Our target is a BrnT family toxin from Desulfovibrionaceae, and the binder is a nanobody, with residues numbered sequentially along each chain.

Target sequence: MRFAWDEDKNTSNFYKHGLWLEDAWAVFQGPMTIRVDDRRDYGETRYVALGCLENTIVFLAYALRDGAVRVISMRRANKAERKIYEAEAQV

Starting nanobody, our first reference: QVQLQESGGGLVQAGGSLRLSCKASGIAISDAMLTWYRQAPGKERELVALIFPGGGTSTVDSVKGRFTISRDNVQNTVYLEMNNLKPEDTAVYYCNAFDFRLGREYWGQGTQVTVSS

This is the structural model for those sequences.
């Protein structure tokens, strides 16, 4: 199993959020909350997750595509999201 | 030595159900990402469903609502419950484990699922 991302999106994600999509694999090693992203019709099933990258709680979007976990975006969680993570991803 | 052994495949009529099992040894499934793949004759192997170390799961669109991945950490076994099976689900189903710490990937031998009309 491999992680994939669009190279241009990786660069823009770092510019916007200070986080590289290529580091997302580390989030999947630890506790996560995952749900289907039903905010839009993306033409595919997309998932959103709360997890932890080093000491930062992050919000991560991904899809299953081409035999890989395709990372779409990653940003720091806001206050409400951090509370959800702390309550649901019991460590 | 890491080993993955699939079982539970077989012949079933359309609309039927099967439960696949993947028994792991040499690795704790709670420490790995476990994935079911399938490969039909003449086609590329495709991802079907996965379960992360933290217990979250994901499935591809083509089996959404019909297939469920789960695990039993005590028995060190991952399952794929397949319902409302269709002829297009016919394939060899493979269990895959990815160990994030070592960056290593392990495969089972595969189990045949055949869905007849």
């Amino acid at each position: 199993m491999r992680f994939a991302w669009d190279e241009d999106k990786n660069t823009s994600n770092f510019y916007k959020h200070g986080l590289w999509l290529e580091d997302a694999w580390a989030v999947f090693q630890g506790p996560m909350t995952i749900r289907v992203d039903d905010r839009r019709d993306y033409g595919e099933t997309r998932y959103v997750a709360l997890g932890c990258l080093e000491n930062t709680i992050v919000f991560l979007a991904y899809a299953l595509r081409d035999g890989a976990v395709r990372v779409i975006s990653m940003r720091r969680a806001n206050k409400a999201e951090r509370k959800i993570y702390e309550a649901e991803a019991q460590v | 030595q890491v080993q993955l052994q699939e079982s539970g495949g077989g012949l079933v009529q359309a609309g039927g159900s099967l439960r696949l099992s993947c028994k792991a040894s040499g690795i704790a499934i709670s420490d790995a990402m476990l994935t079911w793949y399938r490969q039909a004759p003449g086609k590329e192997r495709e991802l079907v469903a996965l379960i992360f170390p933290g217990g979250g799961t994901s499935t591809v669109d083509s089996v959404k609502g019909r297939f469920t991945i789960s695990r039993d950490n005590v028995q060190n076994t991952v399952y794929l419950e397949m319902n409302n099976l269709k002829p297009e689900d016919t394939a060899v189903y493979y269990c895959n484990a990815f160990d994030f710490r070592l960056g290593r990937e392990y495969w089972g031998q595969g189990t045949q699922v055949t869905v007849s009309s």

Every structure and every binding result here comes from computation; none was measured at the bench.

Let's begin with M33L, in CDR1. In the reference, M33 makes no steady contact with the target, so this replacement exchanges one hydrophobic side chain for another at the edge of the interface. Computed binding goes down, and the reference stays as it is. The model doesn't settle on a reliable arrangement for L33, so there are no new contacts to read. Nor do the old ones explain the drop, since M33 wasn't holding anything steadily.

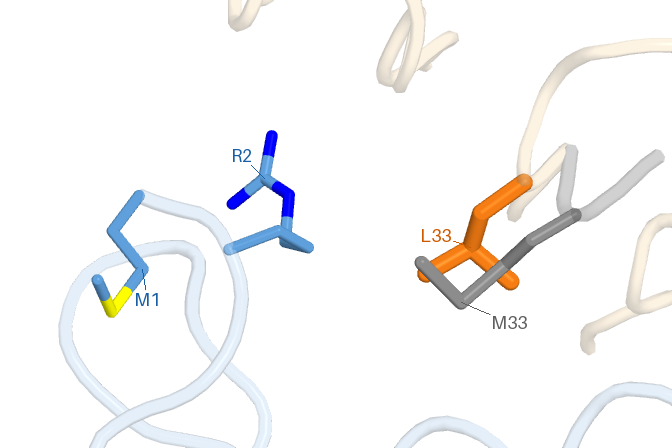
M33L, with the old side chain in gray, the new one in orange and the target's residues, M1 and R2, in blue. Here and below, any dashes link polar atoms that lie close in one sampled model; the text counts only contacts that most of the models share.

The second variant is E105Y, in CDR3. E105 is the binder's half of a salt bridge with the target's R2. The replacement removes the negative charge and puts an aromatic ring there. Predicted affinity is lower, so E105 stays. Y105 has no trustworthy predicted placement, but a plausible reason is simple: tyrosine is neutral at ordinary pH and can't form that salt bridge with an arginine.

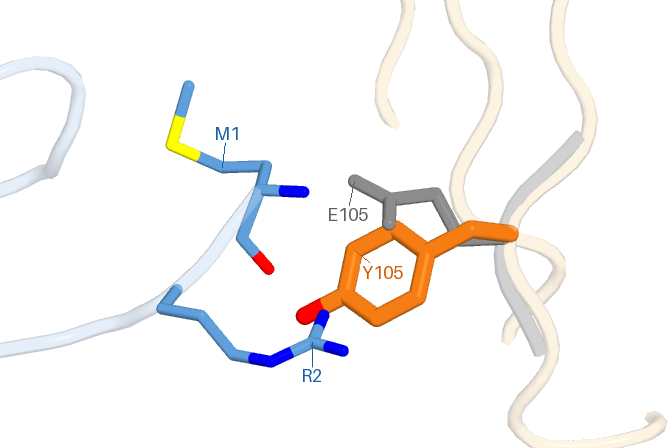
E105Y, with the variant laid onto the earlier design's pose, near target residues M1 and R2.

Now to L50F, at the start of CDR2. L50 rests against the target's L64, one hydrophobic side chain on another. Phenylalanine is still hydrophobic, but bulkier and aromatic. The variant comes out with lower computed binding, and L50 is kept. The model gives no dependable position for F50. Perhaps the extra bulk is hard to fit here, though without a clear pose that is only a guess.

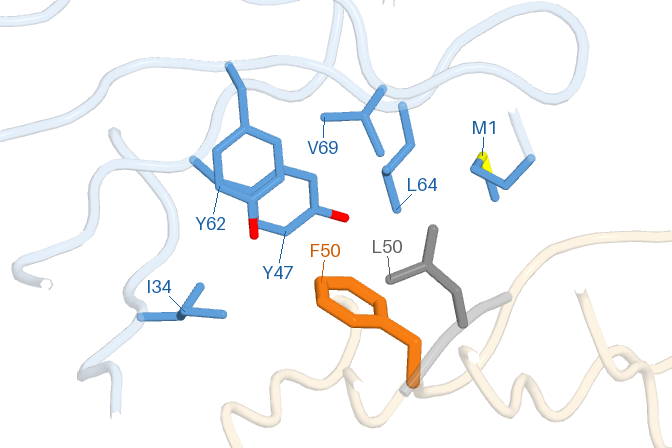
L50F, shown with target residues M1, I34, Y47, Y62, L64 and V69.

Further along CDR2 we have G56N. Glycine has no side chain beyond a hydrogen, and G56 only grazes the target's I34. Asparagine adds a short, polar side chain. Predicted affinity is much higher, and G56N is carried forward into the reference. N56 now makes a proper contact with I34. Elsewhere, Y37 gains contact with G67, F52 with M32, and F100 with W25, all on the target. The likely reason is that a real side chain gives this part of the loop something to touch the target with, though the gains elsewhere may matter just as much.

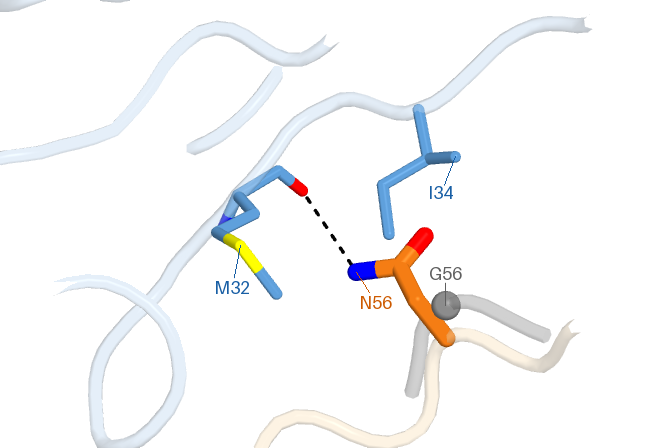
G56N, shown with target residues M32 and I34.

With N56 in place, turn to F100Y, in CDR3. F100 sits in a largely aromatic patch of the target, touching F3, W25, F28 and Q29. Tyrosine keeps the ring and adds a hydroxyl group. Computed binding goes down sharply, so the reference is unchanged. No confident placement emerges for Y100. The ring alone evidently isn't enough in the model; the added polar group may be poorly suited to such hydrophobic surroundings.

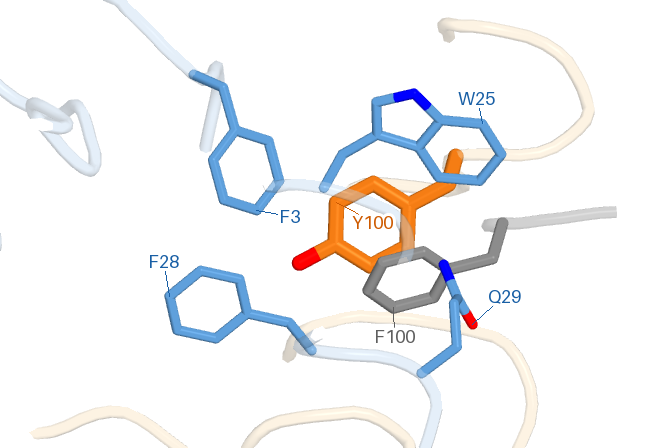
F100Y, shown with target residues F3, W25, F28 and Q29.

The same position gives us F100V. The old residue is again F100, with its contacts to F3, W25, F28 and Q29. Valine is hydrophobic too, but much smaller, and has no ring. This variant also falls far below the reference in predicted affinity, and F100 remains. V100 isn't placed reliably. A small side chain probably can't cover the same target surface as phenylalanine.

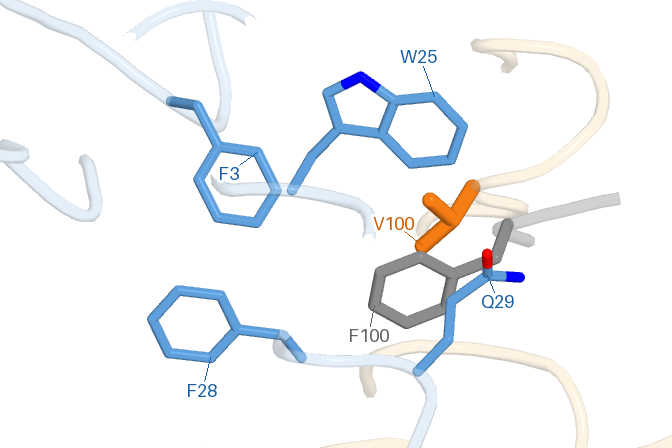
F100V, shown with target residues F3, W25, F28 and Q29.

Back in CDR2, consider S58K. S58 is a small polar residue that touches the target's Y47 and L64 and hydrogen-bonds to Y62. Lysine is long and positively charged. Much lower computed binding is the result, and S58 is retained. The predicted pose is too uncertain to show what K58 does. A fair inference is that a long charged chain is a poor match for a site where a small neutral one sits against tyrosine and leucine.

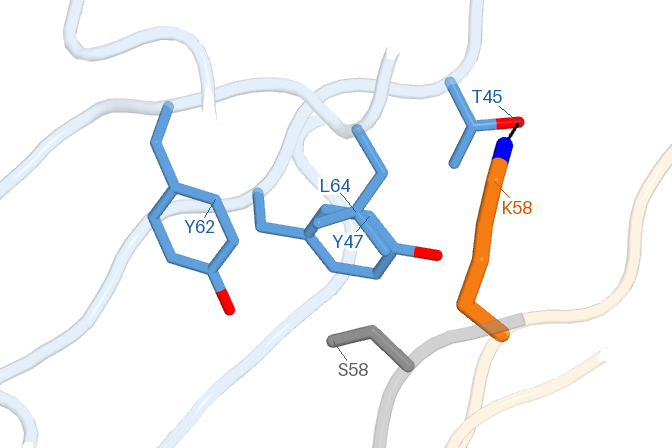
S58K, shown with target residues T45, Y47, Y62 and L64.

The next variant is G103R, in CDR3. G103 has no steady contact with the target. The replacement takes the smallest residue to a long, positively charged one. Predicted affinity goes up, and G103R joins G56N in the reference. R103 now packs against the target's W25. Arginine is long enough to reach out from the loop, and its positive charge often pairs favorably with an aromatic ring, which may be the source of the gain.

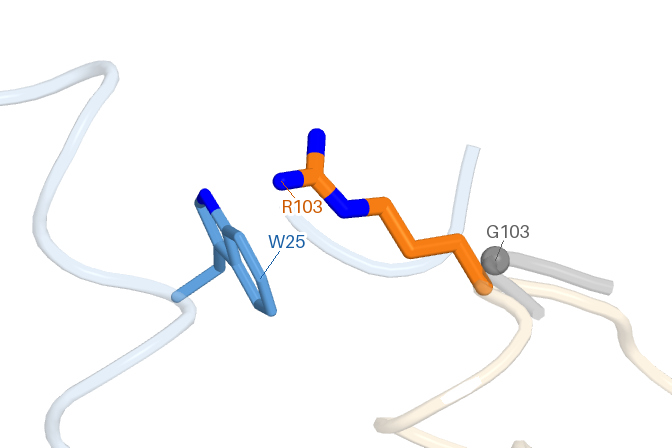
G103R, shown with target residue W25.

From this updated reference we return to position 100 with F100M. F100 still contacts F3, W25, F28 and Q29. Methionine is hydrophobic, long and flexible, but not aromatic. Computed binding drops by a large margin, so phenylalanine holds its place. Here the model does show contacts: M100 keeps F3, F28 and Q29 but loses W25, while the binder's F52 loses M32. Hydrophobic character and most of the contacts survive, so what is missing may be the aromatic ring itself.

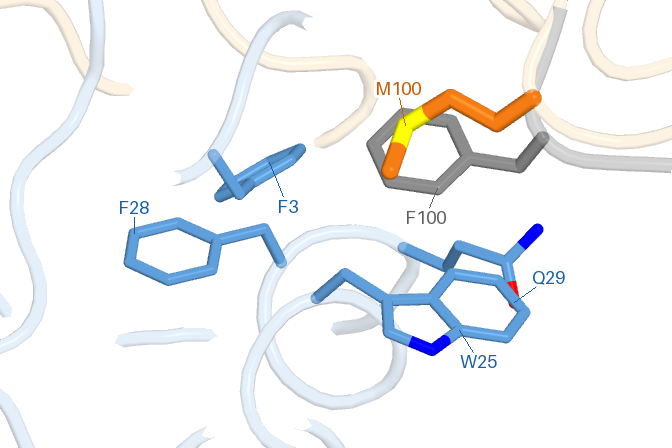
F100M, shown with target residues F3, W25, F28 and Q29.

L50W revisits the start of CDR2. In the current reference L50 touches the target's L64 and V69 only lightly. Tryptophan is the largest side chain available. Predicted affinity is far lower, and L50 stays. W50 contacts M1 and L64, but the whole pose shifts: M33 and T35 now meet M1, with T35 also hydrogen-bonding to its backbone, while M33 loses F3 and Y37 loses both its hydrogen bond to R2 and its packing there. The bulk of tryptophan is the likely culprit, forcing the binder to sit differently.

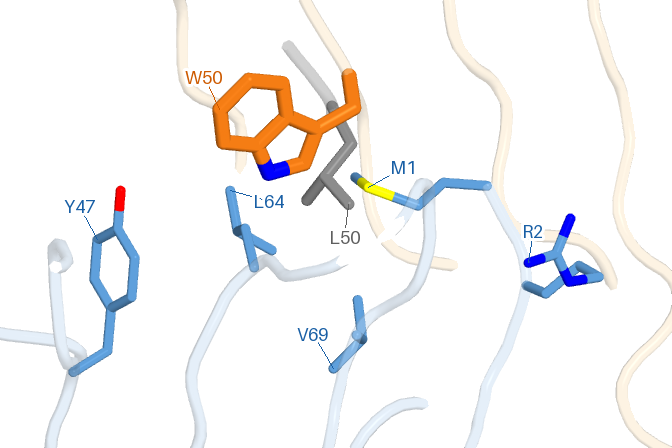
L50W, shown with target residues M1, R2, Y47, L64 and V69.

At position 58, the variant is S58M. S58 touches Y47 and L64 and hydrogen-bonds to Y62. Methionine is larger and hydrophobic. The model puts computed binding below the reference, so serine is kept. M58 actually touches more of the target, namely I34, Y47, Y62 and L64, but the hydrogen bond to Y62 is gone, and F52 loses its contacts with M32 and Y62. More contact at one position doesn't make up for those losses, it seems; methionine's side chain has no good way to replace serine's hydrogen bond.

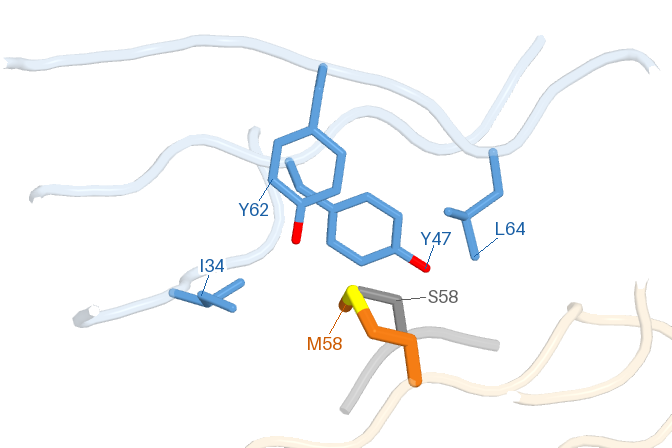
S58M, shown with target residues I34, Y47, Y62 and L64.

S58I puts a branched hydrophobic residue at the same spot, again in place of the serine that contacts Y47 and L64 and hydrogen-bonds to Y62. Once more the prediction is weaker binding, and the reference doesn't move. I58 packs on Y47 and Y62 without the hydrogen bond. There are gains elsewhere: a backbone-to-backbone hydrogen bond between G54 and the target's F28, and contact from N56 to M32. Against them, M33 loses F3, D61 loses its hydrogen bond to T45, and F100 loses Q29. Losing the polar group at 58 is again a reasonable explanation, though the changes around it may contribute.

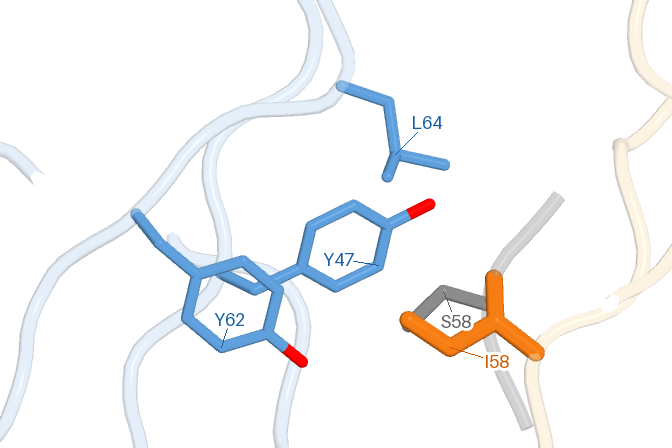
S58I, shown with target residues Y47, Y62 and L64.

Returning to CDR3, we have F100I. F100 contacts F3, W25, F28 and Q29; isoleucine offers a branched hydrophobic side chain with no ring. Computed binding is much lower, and F100 is kept. The model gives no firm pose for I100. As with valine, greasiness without an aromatic ring looks insufficient.

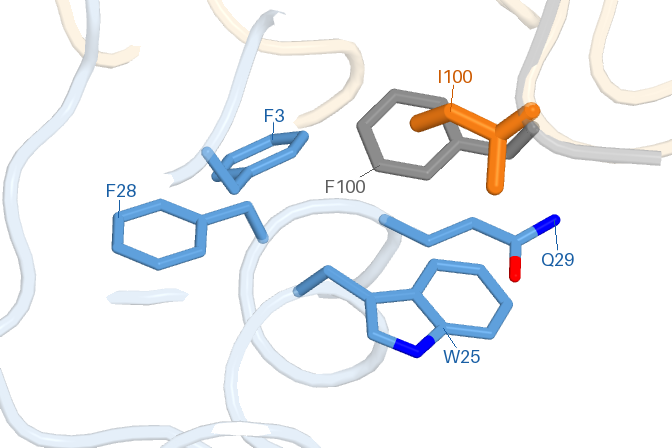
F100I, with the variant laid onto the earlier design's pose, near target residues F3, W25, F28 and Q29.

F100R makes a bigger chemical change, taking the residue that sits among F3, W25, F28 and Q29 from aromatic to positively charged. Predicted affinity falls steeply; the reference stands. R100 has no settled placement. Arginine can pair with aromatic rings, as R103 appears to do with W25, but at 100 that possibility doesn't rescue the variant. The cost of putting a charge into a mostly hydrophobic patch may outweigh it.

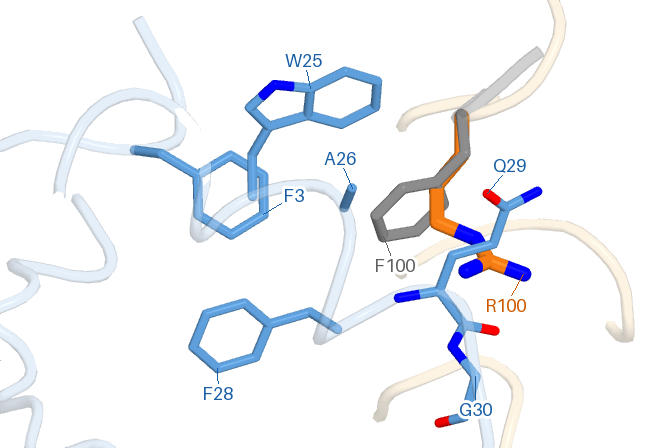
F100R, with the variant laid onto the earlier design's pose, near target residues F3, W25, A26, F28, Q29 and G30.

F100P replaces the same phenylalanine, and its contacts with F3, W25, F28 and Q29, with a small, rigid residue. The variant lands far below the reference in computed binding, and F100 stays. The pose for P100 is unreliable. Proline lacks the aromatic ring and also restricts the backbone, so either effect could be to blame.

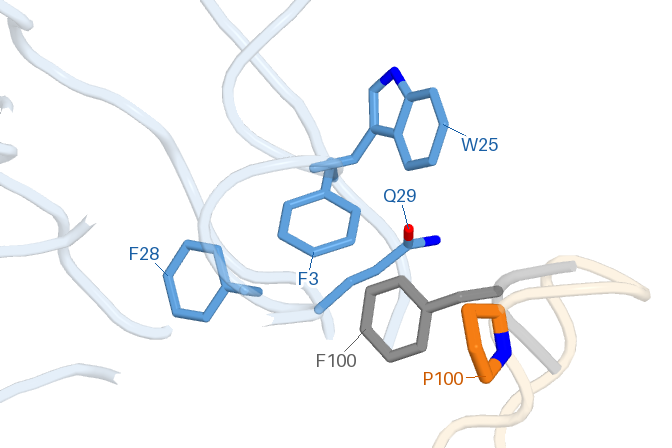
F100P, shown with target residues F3, W25, F28 and Q29.

Two positions earlier in CDR3 is F98D. F98 packs on the target's R2 and F3. Aspartate is short and negatively charged, and with an arginine close by, one could imagine a new salt bridge. In the model, predicted affinity is much lower, and F98 is retained. D98 just brushes M1, and no salt bridge to R2 appears. The pose shifts: M33 trades F3 for M1 and F28, K64 gains a hydrogen bond to T45, and Y37 loses its hydrogen bond and packing to R2. A short charged side chain probably can't replace the contact a large ring makes with F3.

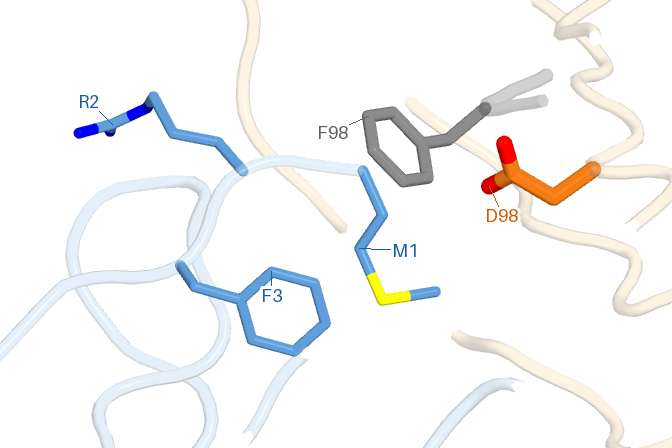
F98D, shown with target residues M1, R2 and F3.

S58L brings us back to the serine that touches Y47 and L64 and hydrogen-bonds to Y62. Leucine is hydrophobic and larger. Computed binding goes down strongly, and serine remains in the reference. L58 isn't confidently placed, so its contacts can't be compared. What can be said is that leucine, like methionine and isoleucine, has no polar group with which to keep the bond to Y62.

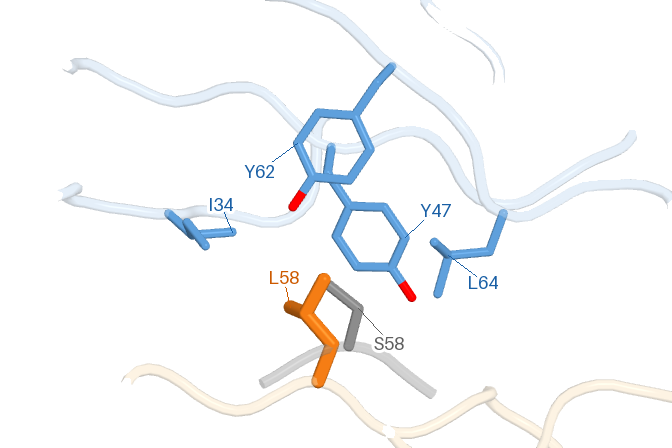
S58L, shown with target residues I34, Y47, Y62 and L64.

N56I tests the asparagine carried forward earlier, which packs on I34. Isoleucine would set hydrophobic against hydrophobic. Predicted affinity is lower than the reference, so N56 stays. I56 still packs on I34, but F52 loses M32. The contact at 56 itself therefore doesn't explain the drop; the loss at F52 may be part of it.

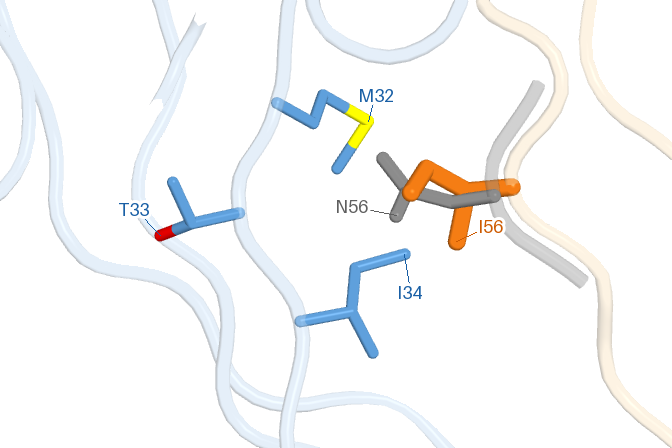
N56I, shown with target residues M32, T33 and I34.

Position 58 comes up again with S58N. S58 contacts Y47 and L64 and hydrogen-bonds to Y62. Asparagine is also polar and uncharged, but somewhat larger. Computed binding goes up, and S58N is carried forward. N58 keeps the hydrogen bond to Y62 and the contacts with Y47 and L64, and adds packing on Y62. The likely reason is that it retains the polar link while filling a little more space.

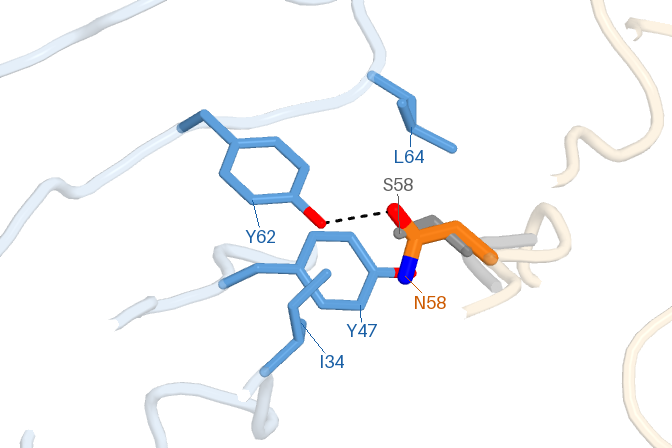
S58N, shown with target residues I34, Y47, Y62 and L64.

That makes the best design the starting nanobody with G56N/G103R/S58N, and its predicted affinity is far higher than the start's.

Final sequence: QVQLQESGGGLVQAGGSLRLSCKASGIAISDAMLTWYRQAPGKERELVALIFPGGNTNTVDSVKGRFTISRDNVQNTVYLEMNNLKPEDTAVYYCNAFDFRLRREYWGQGTQVTVSS

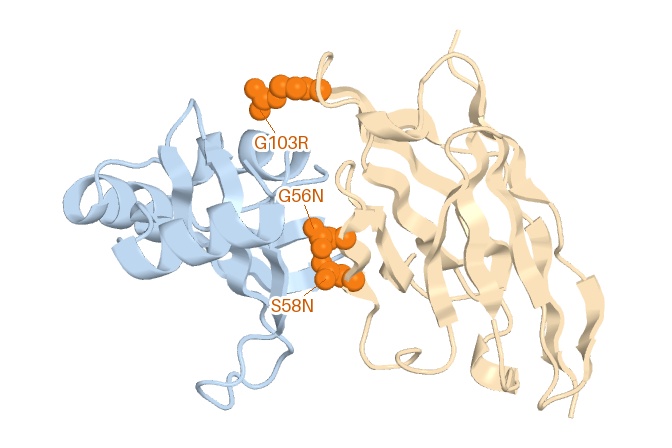
The whole final complex, with the target in pale blue, the binder in pale orange, and the side chains that differ from the start as orange spheres.

So what does this target want from a binder, as far as the predictions go? Above all, they favor phenylalanine at 100, set among F3, W25, F28 and Q29. Tyrosine, valine, isoleucine, methionine, arginine and proline all cost a great deal there, so neither a ring with a hydroxyl nor a hydrophobic chain without a ring is enough. Nearby, F98 packs on R2 and F3, and a short acidic replacement is strongly disfavored.

At 58, the predictions favor a compact, neutral, polar side chain that hydrogen-bonds to Y62 while touching Y47 and L64. Asparagine does better than serine; lysine and the hydrophobic residues tried do worse. At 56, asparagine is favored over both glycine and isoleucine, though contact with I34 alone doesn't account for it. At 103, arginine against W25 is favored over glycine.

E105 forms a salt bridge with R2, and the one neutral replacement tried there is disfavored, so an acidic residue looks sensible. At 50, leucine is preferred to the larger aromatics, phenylalanine and tryptophan. M33 is best left alone, for reasons the contacts don't make clear.

F52, P53, Y37 and D61 also touch the target in the final model, but they were never varied, so their importance is inferred from contacts only. The general advice is to keep the aromatic anchor in CDR3, use small polar groups beside the target's tyrosines, and avoid bulk at position 50.